# Nanobody substitutions against a molybdopterin synthase subunit

The target was the molybdopterin synthase sulfur carrier subunit from Rhodopirellula.

Target sequence: MNEPRSIEVLLFAGASEAADGADRVIVQSHENTTASDLMKQLADQYAALAPLAQRSRLAIDQKYVSPSHVIQPGAEVALIPPVSGG

Starting nanobody, numbered sequentially along the chain: QLQLVESGGGLVQAGGSLRLSCTASGFSLYMGWFRQGPGKEREFVASIIWDDGRTYYADSVKGRFTISRDNAKNTLYLQMNSLKSEDTAVYYCAAITGNLIRNYRDESSYDYWGKGTRVTVSS

The predicted pose of the binder on its target:
């Protein structure tokens, strides 16, 4: 049975604005959560972020990771919204 | 209503150590320590998320202070090593009970506060 774990996700730019000015959210998760699991959990737990999350990526320790990447304890996790223009 | 009770303050010589404790009457996901020195505004010291163990520290205490928690006891700790006279302050335990964190270094983001425990560092 996976033990519960809360994971802090940093929010920037439009993601922070969508979360009413928060610079981070706490996502209820578990041990051995992958990047794709965490994104789904974030969207499920924060409806205001769900539309943006579908077009965003997670960065772990300032690098983009594969969807199967397991989030290690203490890792820096950020939701990176799309850039316009481009 | 969440209640926070600090303990462990006291008089210690410079270079010494103290461990502060904060017992919470309920569950909180984000907790931290602030301090207020003589004639100063209350300032951020350290914070920790409940389960993940991700921690943040003020630059002035990095490497000397360690924040931790015992979830089974609903207790937050601050291990203070290599104490200096400028660490003299009343130390406050604080908590955010929501999951949206606006600025963890800003005391206005914290919903609940203890009454504080005094730490005096003598030279």
């Amino acid at each position: 049975m996976n033990e519960p774990r809360s994971i802090e996700v940093l929010l920037f730019a439009g993601a922070s604005e969508a979360a009413d000015g928060a610079d981070r959210v706490i996502v209820q998760s578990h041990e051995n959560t992958t990047a794709s699991d965490l994104m789904k959990q974030l969207a499920d737990q924060y409806a205001a972020l769900a539309p943006l999350a579908q077009r965003s990526r997670l960065a772990i320790d300032q690098k983009y990771v594969s969807p199967s990447h397991v989030i290690q304890p203490g890792a820096e996790v950020a939701l990176i919204p799309p850039v316009s223009g481009g | 209503q969440l209640q926070l009770v600090e303990s462990g303050g006291g008089l210690v010589q410079a270079g010494g150590s103290l461990r502060l404790s904060c017992t919470a009457s309920g569950f909180s996901l984000y907790m931290g320590w602030f301090r207020q020195g003589p004639g100063k505004e209350r300032e951020f010291v350290a914070s920790i998320i409940w389960d993940d163990g991700r921690t943040y520290y003020a630059d002035s205490v990095k490497g000397r202070f360690t924040i931790s928690r015992d979830n089974a006891k609903n207790t937050l700790y601050l291990q203070m090593n290599s104490l200096k006279s400028e660490d003299t302050a009343v130390y406050y335990c604080a908590a955010i009970t929501g999951n949206l964190i606006r600025n963890y270094r800003d005391e206005s983001s914290y919903d609940y506060w203890g009454k504080g425990t005094r730490v005096t560092v003598s030279s």

All structures and binding outcomes described here were computed rather than measured.

## Round 1

The binder's isoleucine 101 was changed to valine. Ile101 had formed backbone-to-backbone hydrogen bonds with target Asp23 and Arg24 and rested against Arg24.

The variant was predicted to bind more weakly, so the starting sequence remained the working design. No reliable binding pose emerged. Valine keeps the same backbone groups but is one carbon smaller, which suggested that side-chain packing helped hold this pairing in place.

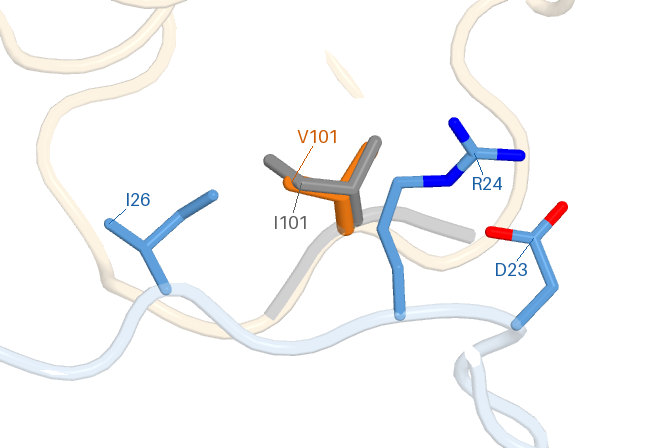
Isoleucine 101 to valine, with the old side chain in gray, the new one in orange, and target Asp23, Arg24 and Ile26 in blue. Each close-up shows one of several predicted models, with close polar atoms joined by dashes; the text follows the consensus of the predictions, so the two can differ.

## Round 2

Two binder substitutions came together: aspartate 52 to serine and asparagine 99 to phenylalanine. Asp52 had only grazed target Ser6, Pro73 and Gly74. Asn99 had paired its backbone with that of target Ile26 and lain against Ile26 and Tyr46.

Predicted affinity decreased sharply, and neither substitution was kept. The variant could not be placed on the target with confidence. A bulky ring at position 99 may have crowded the backbone pairing, but its effect could not be separated from that of the serine.

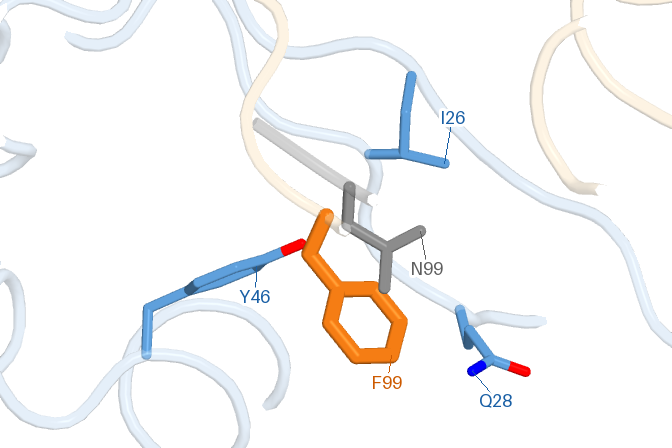
Asparagine 99 to phenylalanine, with target Ile26, Gln28 and Tyr46.

## Round 3

This round changed the binder's tyrosine 30 to isoleucine. Tyr30 had made only light contact with target Glu8, Arg24 and Ile26.

The resulting nanobody was predicted to bind much more weakly and was set aside. Its pose was uncertain, and such light contacts did not readily explain so large a loss. A broad aromatic ring here may have supported the shape of the binding face.

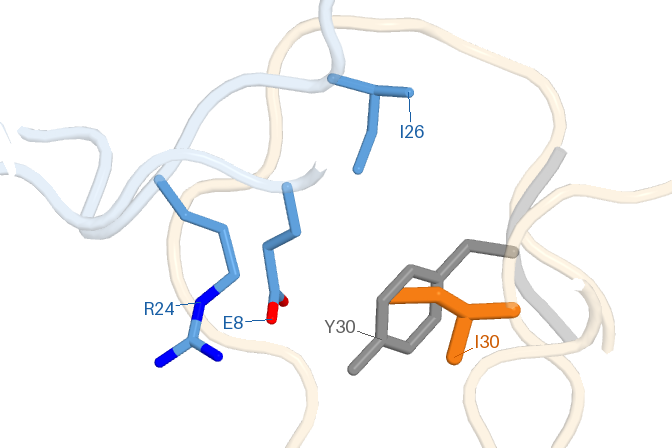
Tyrosine 30 to isoleucine, near target Glu8, Arg24 and Ile26.

## Round 4

Isoleucine 101 to tyrosine was combined with arginine 102 to histidine. Binder Ile101 had paired with the target backbone at Asp23 and Arg24. Its neighbor Arg102 had formed a salt bridge with target Asp20 and a hydrogen bond to that residue's backbone.

A large decrease in predicted affinity left the working design unchanged. There was no dependable pose to inspect. Histidine, shorter than arginine and mostly uncharged, probably could not keep the salt bridge, while tyrosine may have fitted poorly beside target Arg24. Either could have been responsible.

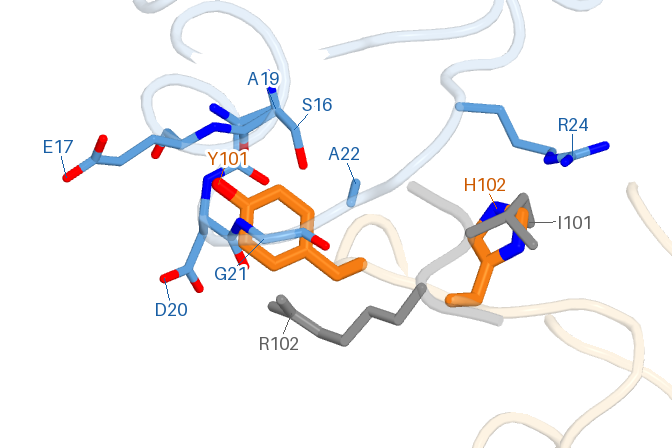
Isoleucine 101 to tyrosine and arginine 102 to histidine, overlaid on the earlier pose near target residues including Asp20 and Arg24.

## Round 5

The binder's leucine 100 was changed to isoleucine. Leu100 had sat against a hydrophobic patch formed by target Ala22, Val25 and Tyr46.

Predicted affinity decreased, and leucine stayed. The new contacts could not be assigned reliably. Because these side chains are isomers, shape was the likely issue: isoleucine branches closer to the backbone and may have matched the patch less well.

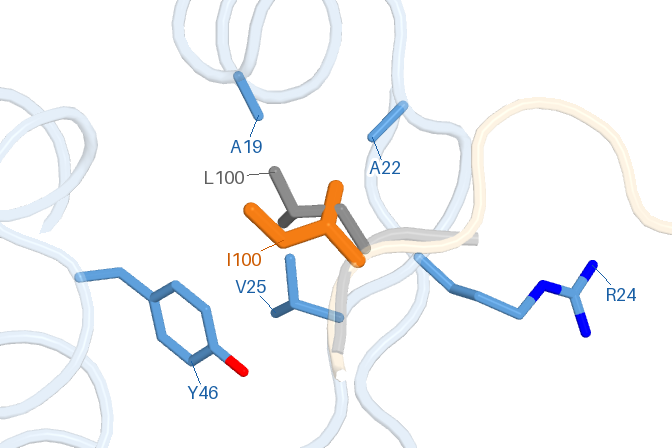
Leucine 100 to isoleucine, with target Ala19, Ala22, Arg24, Val25 and Tyr46.

## Round 6

The substitution was isoleucine 49 to glycine. Binder Ile49 had lain across the target's strand residues Ser6, Glu8 and Ile26.

With glycine, the nanobody was predicted to bind far more weakly, so Ile49 was retained. No convincing complex was obtained. Removing the side chain probably left a gap against the target's strands and may also have loosened the binder's own backbone.

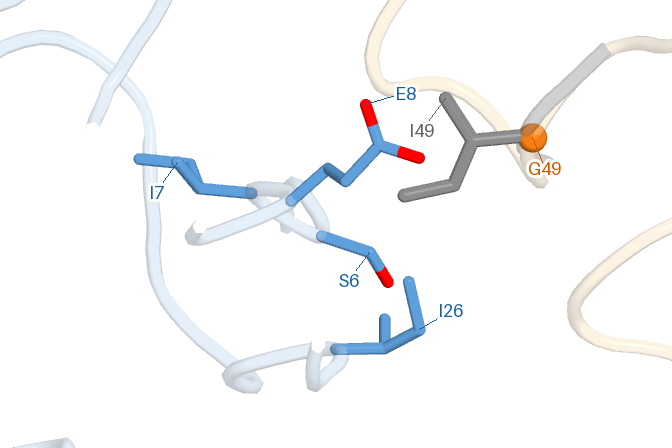
Isoleucine 49 to glycine, overlaid on the earlier pose beside target Ser6, Ile7, Glu8 and Ile26.

## Round 7

The binder's asparagine 103 was changed to arginine. Asn103 had just brushed target Asp23.

Predicted affinity decreased steeply, and the substitution was dropped. The binding geometry was unresolved, and the old contact offered little explanation. Although arginine could in principle pair with a nearby aspartate, asparagine often stabilizes turns and may have shaped the loop carrying binder residues 99 to 104.

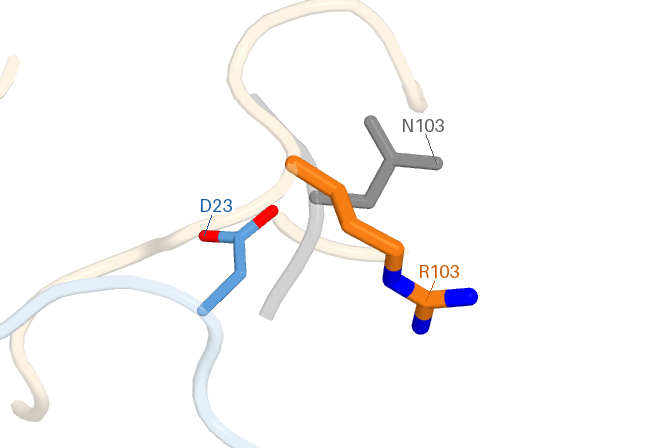
Asparagine 103 to arginine, overlaid on the earlier pose near target Asp23.

## Round 8

This round changed the binder's aspartate 52 to isoleucine. Asp52 had been in glancing contact with target Ser6, Pro73 and Gly74.

The variant was predicted to bind more tightly and became the working design. Ile52 lay along the target strand at Ser6, Ile7 and Glu8. Nearby, binder Arg54 gained a hydrogen bond to the backbone of target Ala75 and lost its packing against Glu76. A nonpolar side chain probably covered the strand better, and removing a negative charge near target Glu8 may also have helped.

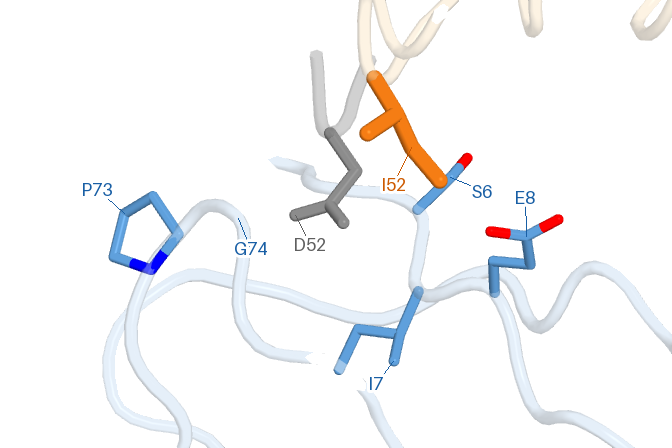
Aspartate 52 to isoleucine, with target Ser6, Ile7, Glu8, Pro73 and Gly74.

## Round 9

Arginine 54 to aspartate was paired with isoleucine 101 to valine. Binder Arg54 had formed a salt bridge with target Glu8 and hydrogen bonds to the backbone of Gly74 and Ala75. Binder Ile101 had run alongside target Asp23 and Arg24.

The double variant was predicted to bind much more weakly and was not carried forward. It gave no trustworthy pose. Valine alone had been unfavorable in round 1, and aspartate probably added to the loss by placing a negative charge near target Glu8.

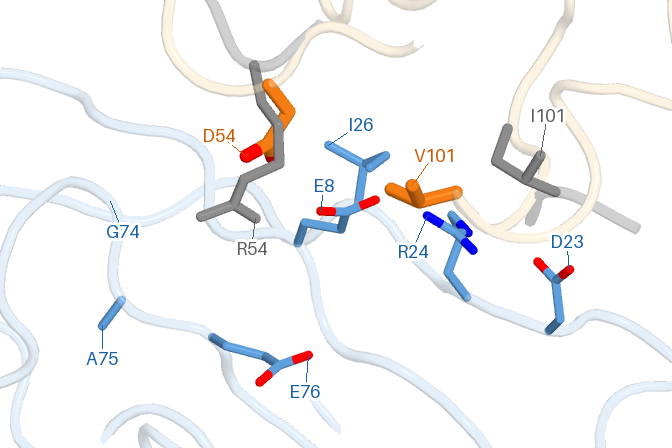
Arginine 54 to aspartate and isoleucine 101 to valine, overlaid on the earlier pose with target residues including Glu8, Arg24, Gly74 and Ala75.

## Round 10

The binder's tyrosine 104 was changed to aspartate. Tyr104 had leaned against target Arg24.

Predicted affinity decreased greatly, so the working design kept its tyrosine. The variant's placement was uncertain. An aromatic ring offers arginine a broad surface, which a short carboxylate apparently could not replace despite its complementary charge.

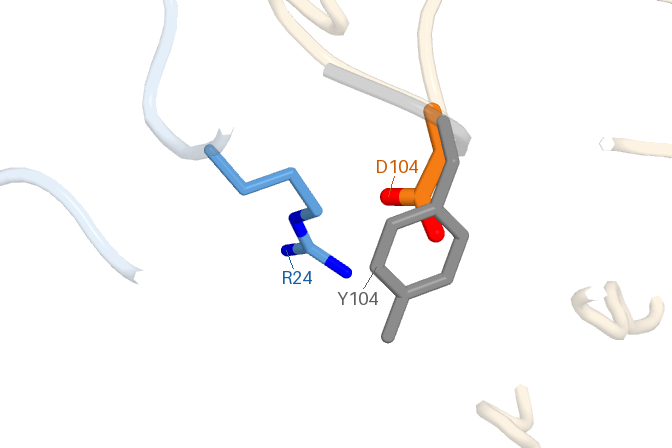
Tyrosine 104 to aspartate, beside target Arg24.

## Round 11

The substitution was arginine 54 to leucine. Binder Arg54 had linked the side chain of target Glu8 with the target backbone at Gly74 and Ala75.

This nanobody was predicted to bind far more weakly and was discarded. Its contacts could not be established. Leucine's side chain forms neither salt bridges nor hydrogen bonds, so the result, consistent with round 9, pointed to a need for a long, positively charged hydrogen-bond donor.

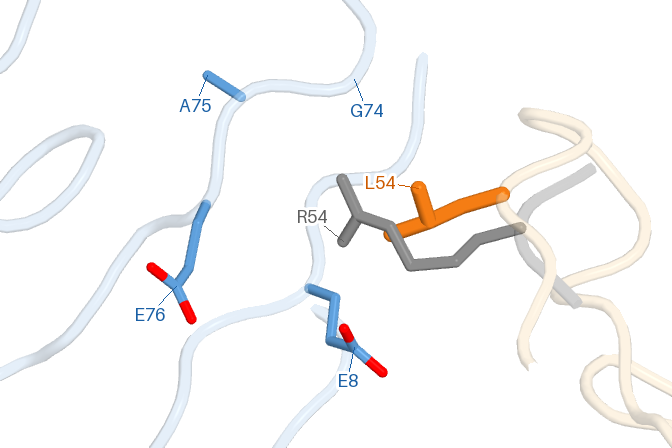
Arginine 54 to leucine, with target Glu8, Gly74, Ala75 and Glu76.

## Round 12

The binder's leucine 29 was changed to threonine. Leu29 had scarcely reached target Gln28.

Predicted affinity increased, and Thr29 joined Ile52 in the working design. Threonine itself made no persistent target contact. Elsewhere, binder Tyr30 gained a hydrogen bond to target Glu8, while binder Asn99 lost one to target Tyr46. The benefit was probably indirect, perhaps because a smaller residue let the loop settle differently.

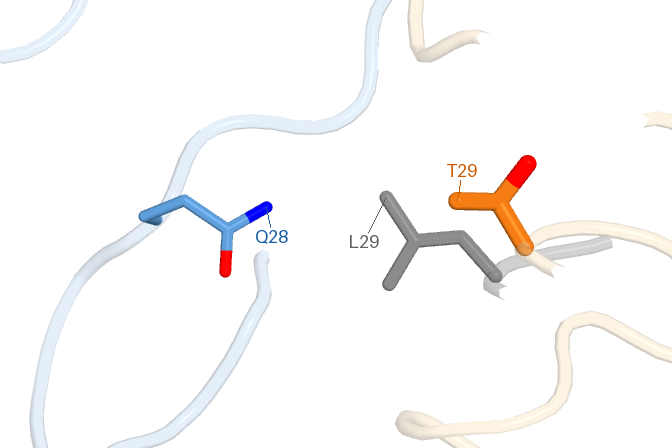
Leucine 29 to threonine, near target Gln28.

## Round 13

Tyrosine 30 to tryptophan came together with asparagine 99 to threonine. Binder Tyr30 had hydrogen-bonded to target Glu8 and rested on Arg24. Binder Asn99 had paired with the backbone of target Ile26 and touched both Ile26 and Tyr46.

The combination was predicted to bind more tightly, and both substitutions entered the working design. Trp30 lacked the bond to target Glu8 but covered Arg24 and Ile26. Thr99 preserved the backbone pairing and packing, and added a hydrogen bond to target Tyr46. The wider ring and threonine's preference for extended backbones were both plausible contributors, though neither was tested alone.

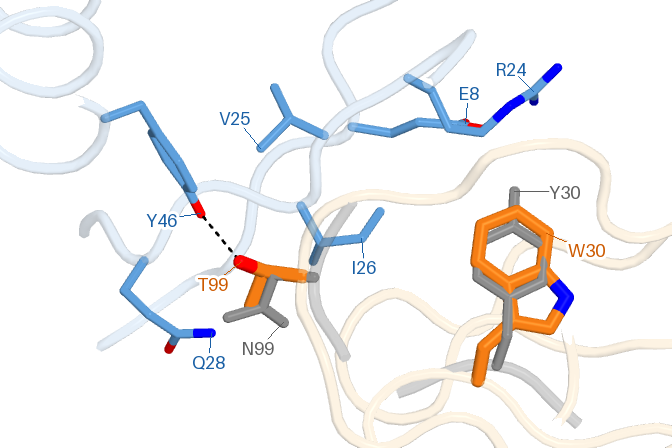
Tyrosine 30 to tryptophan and asparagine 99 to threonine, with target residues including Glu8, Arg24, Ile26 and Tyr46.

## Round 14

This round changed the binder's aspartate 106 to arginine. Asp106 had made no lasting contact with the target.

Predicted affinity was essentially unchanged, and the working design stayed as it was. Arg106 likewise found no steady partner, although binder Arg102 gained contact with target Gly21. Position 106 probably lay too far from the interface for its charge to matter much.

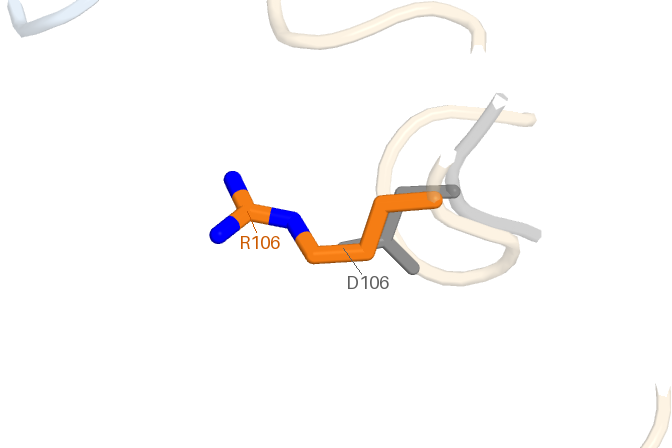
Aspartate 106 to arginine, with no target residue close enough to be drawn.

## Round 15

The binder's threonine 99 was changed to isoleucine. Thr99 had nestled against target Ile26 and Tyr46, with backbone pairing to the former and a hydrogen bond to the latter.

Predicted affinity decreased sharply, and threonine was retained. Ile99 kept only the backbone pairing, while binder Asp51 picked up contact with target Ser6. Since threonine and isoleucine both branch next to the backbone, the loss likely came from the missing hydroxyl, the added bulk, or both.

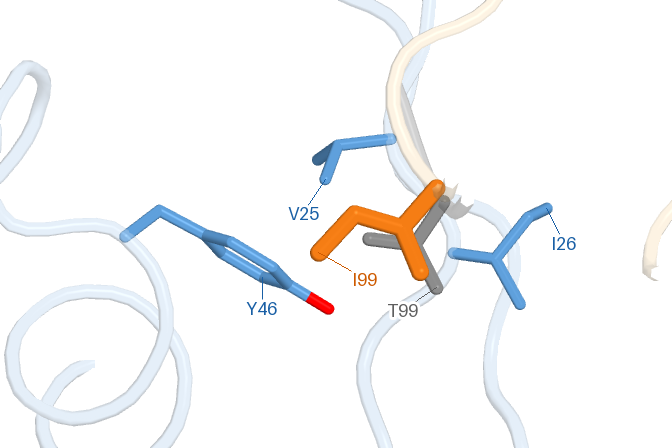
Threonine 99 to isoleucine, with target Val25, Ile26 and Tyr46.

## Round 16

Threonine 29 to leucine and threonine 99 to asparagine restored two starting residues. In the working design, Thr29 had come to rest against target Ile26, while Thr99 had engaged target Ile26 and Tyr46.

The variant was predicted to bind much more weakly, so both threonines stayed. Leu29 lost the contact with target Ile26 and only skimmed Gln28. Asn99 made the same kinds of contact as threonine, including the hydrogen bond to target Tyr46. The contacts therefore hinted at position 29, but the two effects were not isolated.

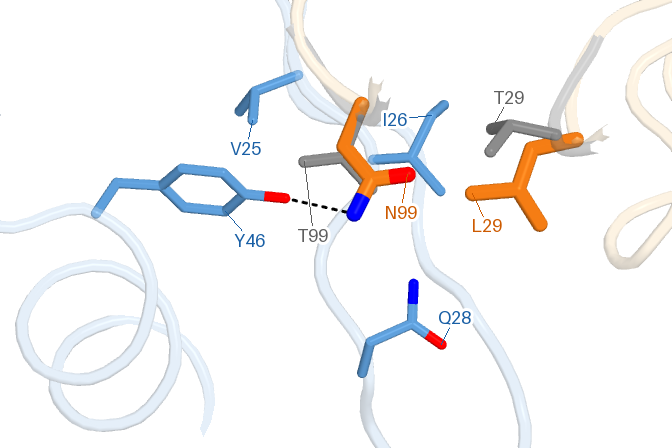
Threonine 29 to leucine and threonine 99 to asparagine, with target Val25, Ile26, Gln28 and Tyr46.

## Final design

The best design was the one from round 13, predicted to bind far more tightly than the start. It carried leucine 29 to threonine, tyrosine 30 to tryptophan, aspartate 52 to isoleucine and asparagine 99 to threonine, and its interface was modelled with confidence.

Final sequence: QLQLVESGGGLVQAGGSLRLSCTASGFSTWMGWFRQGPGKEREFVASIIWDIGRTYYADSVKGRFTISRDNAKNTLYLQMNSLKSEDTAVYYCAAITGTLIRNYRDESSYDYWGKGTRVTVSS

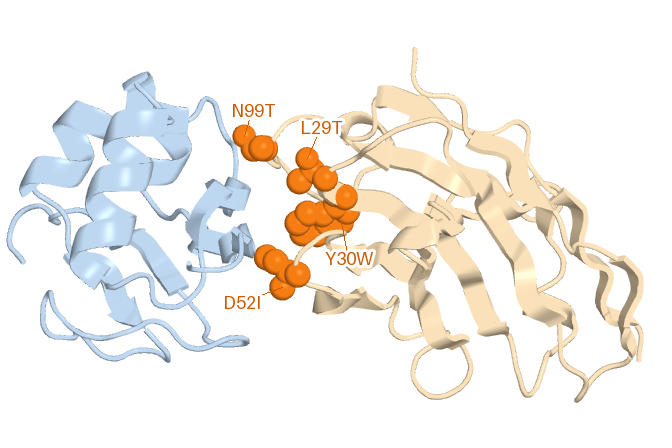
The whole final complex, with the target in pale blue, the binder in pale orange and side chains that differ from the start as orange spheres.

## What this target wants from a binder

The predictions favored a binder loop that paired its backbone, at positions 99 and 101, with target Asp23, Arg24 and Ile26. Along that loop they preferred a small polar residue such as threonine at 99, leucine at 100 against target Ala22, Val25 and Tyr46, and isoleucine at 101 and tyrosine at 104 against target Arg24.

Across the target's strands, they favored nonpolar cover from binder Ile49 and Ile52, with a large aromatic ring at 30 and a compact threonine at 29. Polar contacts completed the modelled interface: binder Arg54 with target Glu8, Gly74 and Ala75, binder Arg102 with target Asp20, binder Tyr56 with target Glu8 and Arg24, and binder Asp51 with target Ser6. Of these polar residues, only Arg54 was tested alone.

The predictions argued against bulky hydrophobic residues at binder position 99, trimming or reshaping the side chains at 49, 100 and 101, removing the rings at 30 and 104, and replacing Arg54. They also disfavored the charges tried at 103 and 104, even though an oppositely charged target residue lay nearby in each case.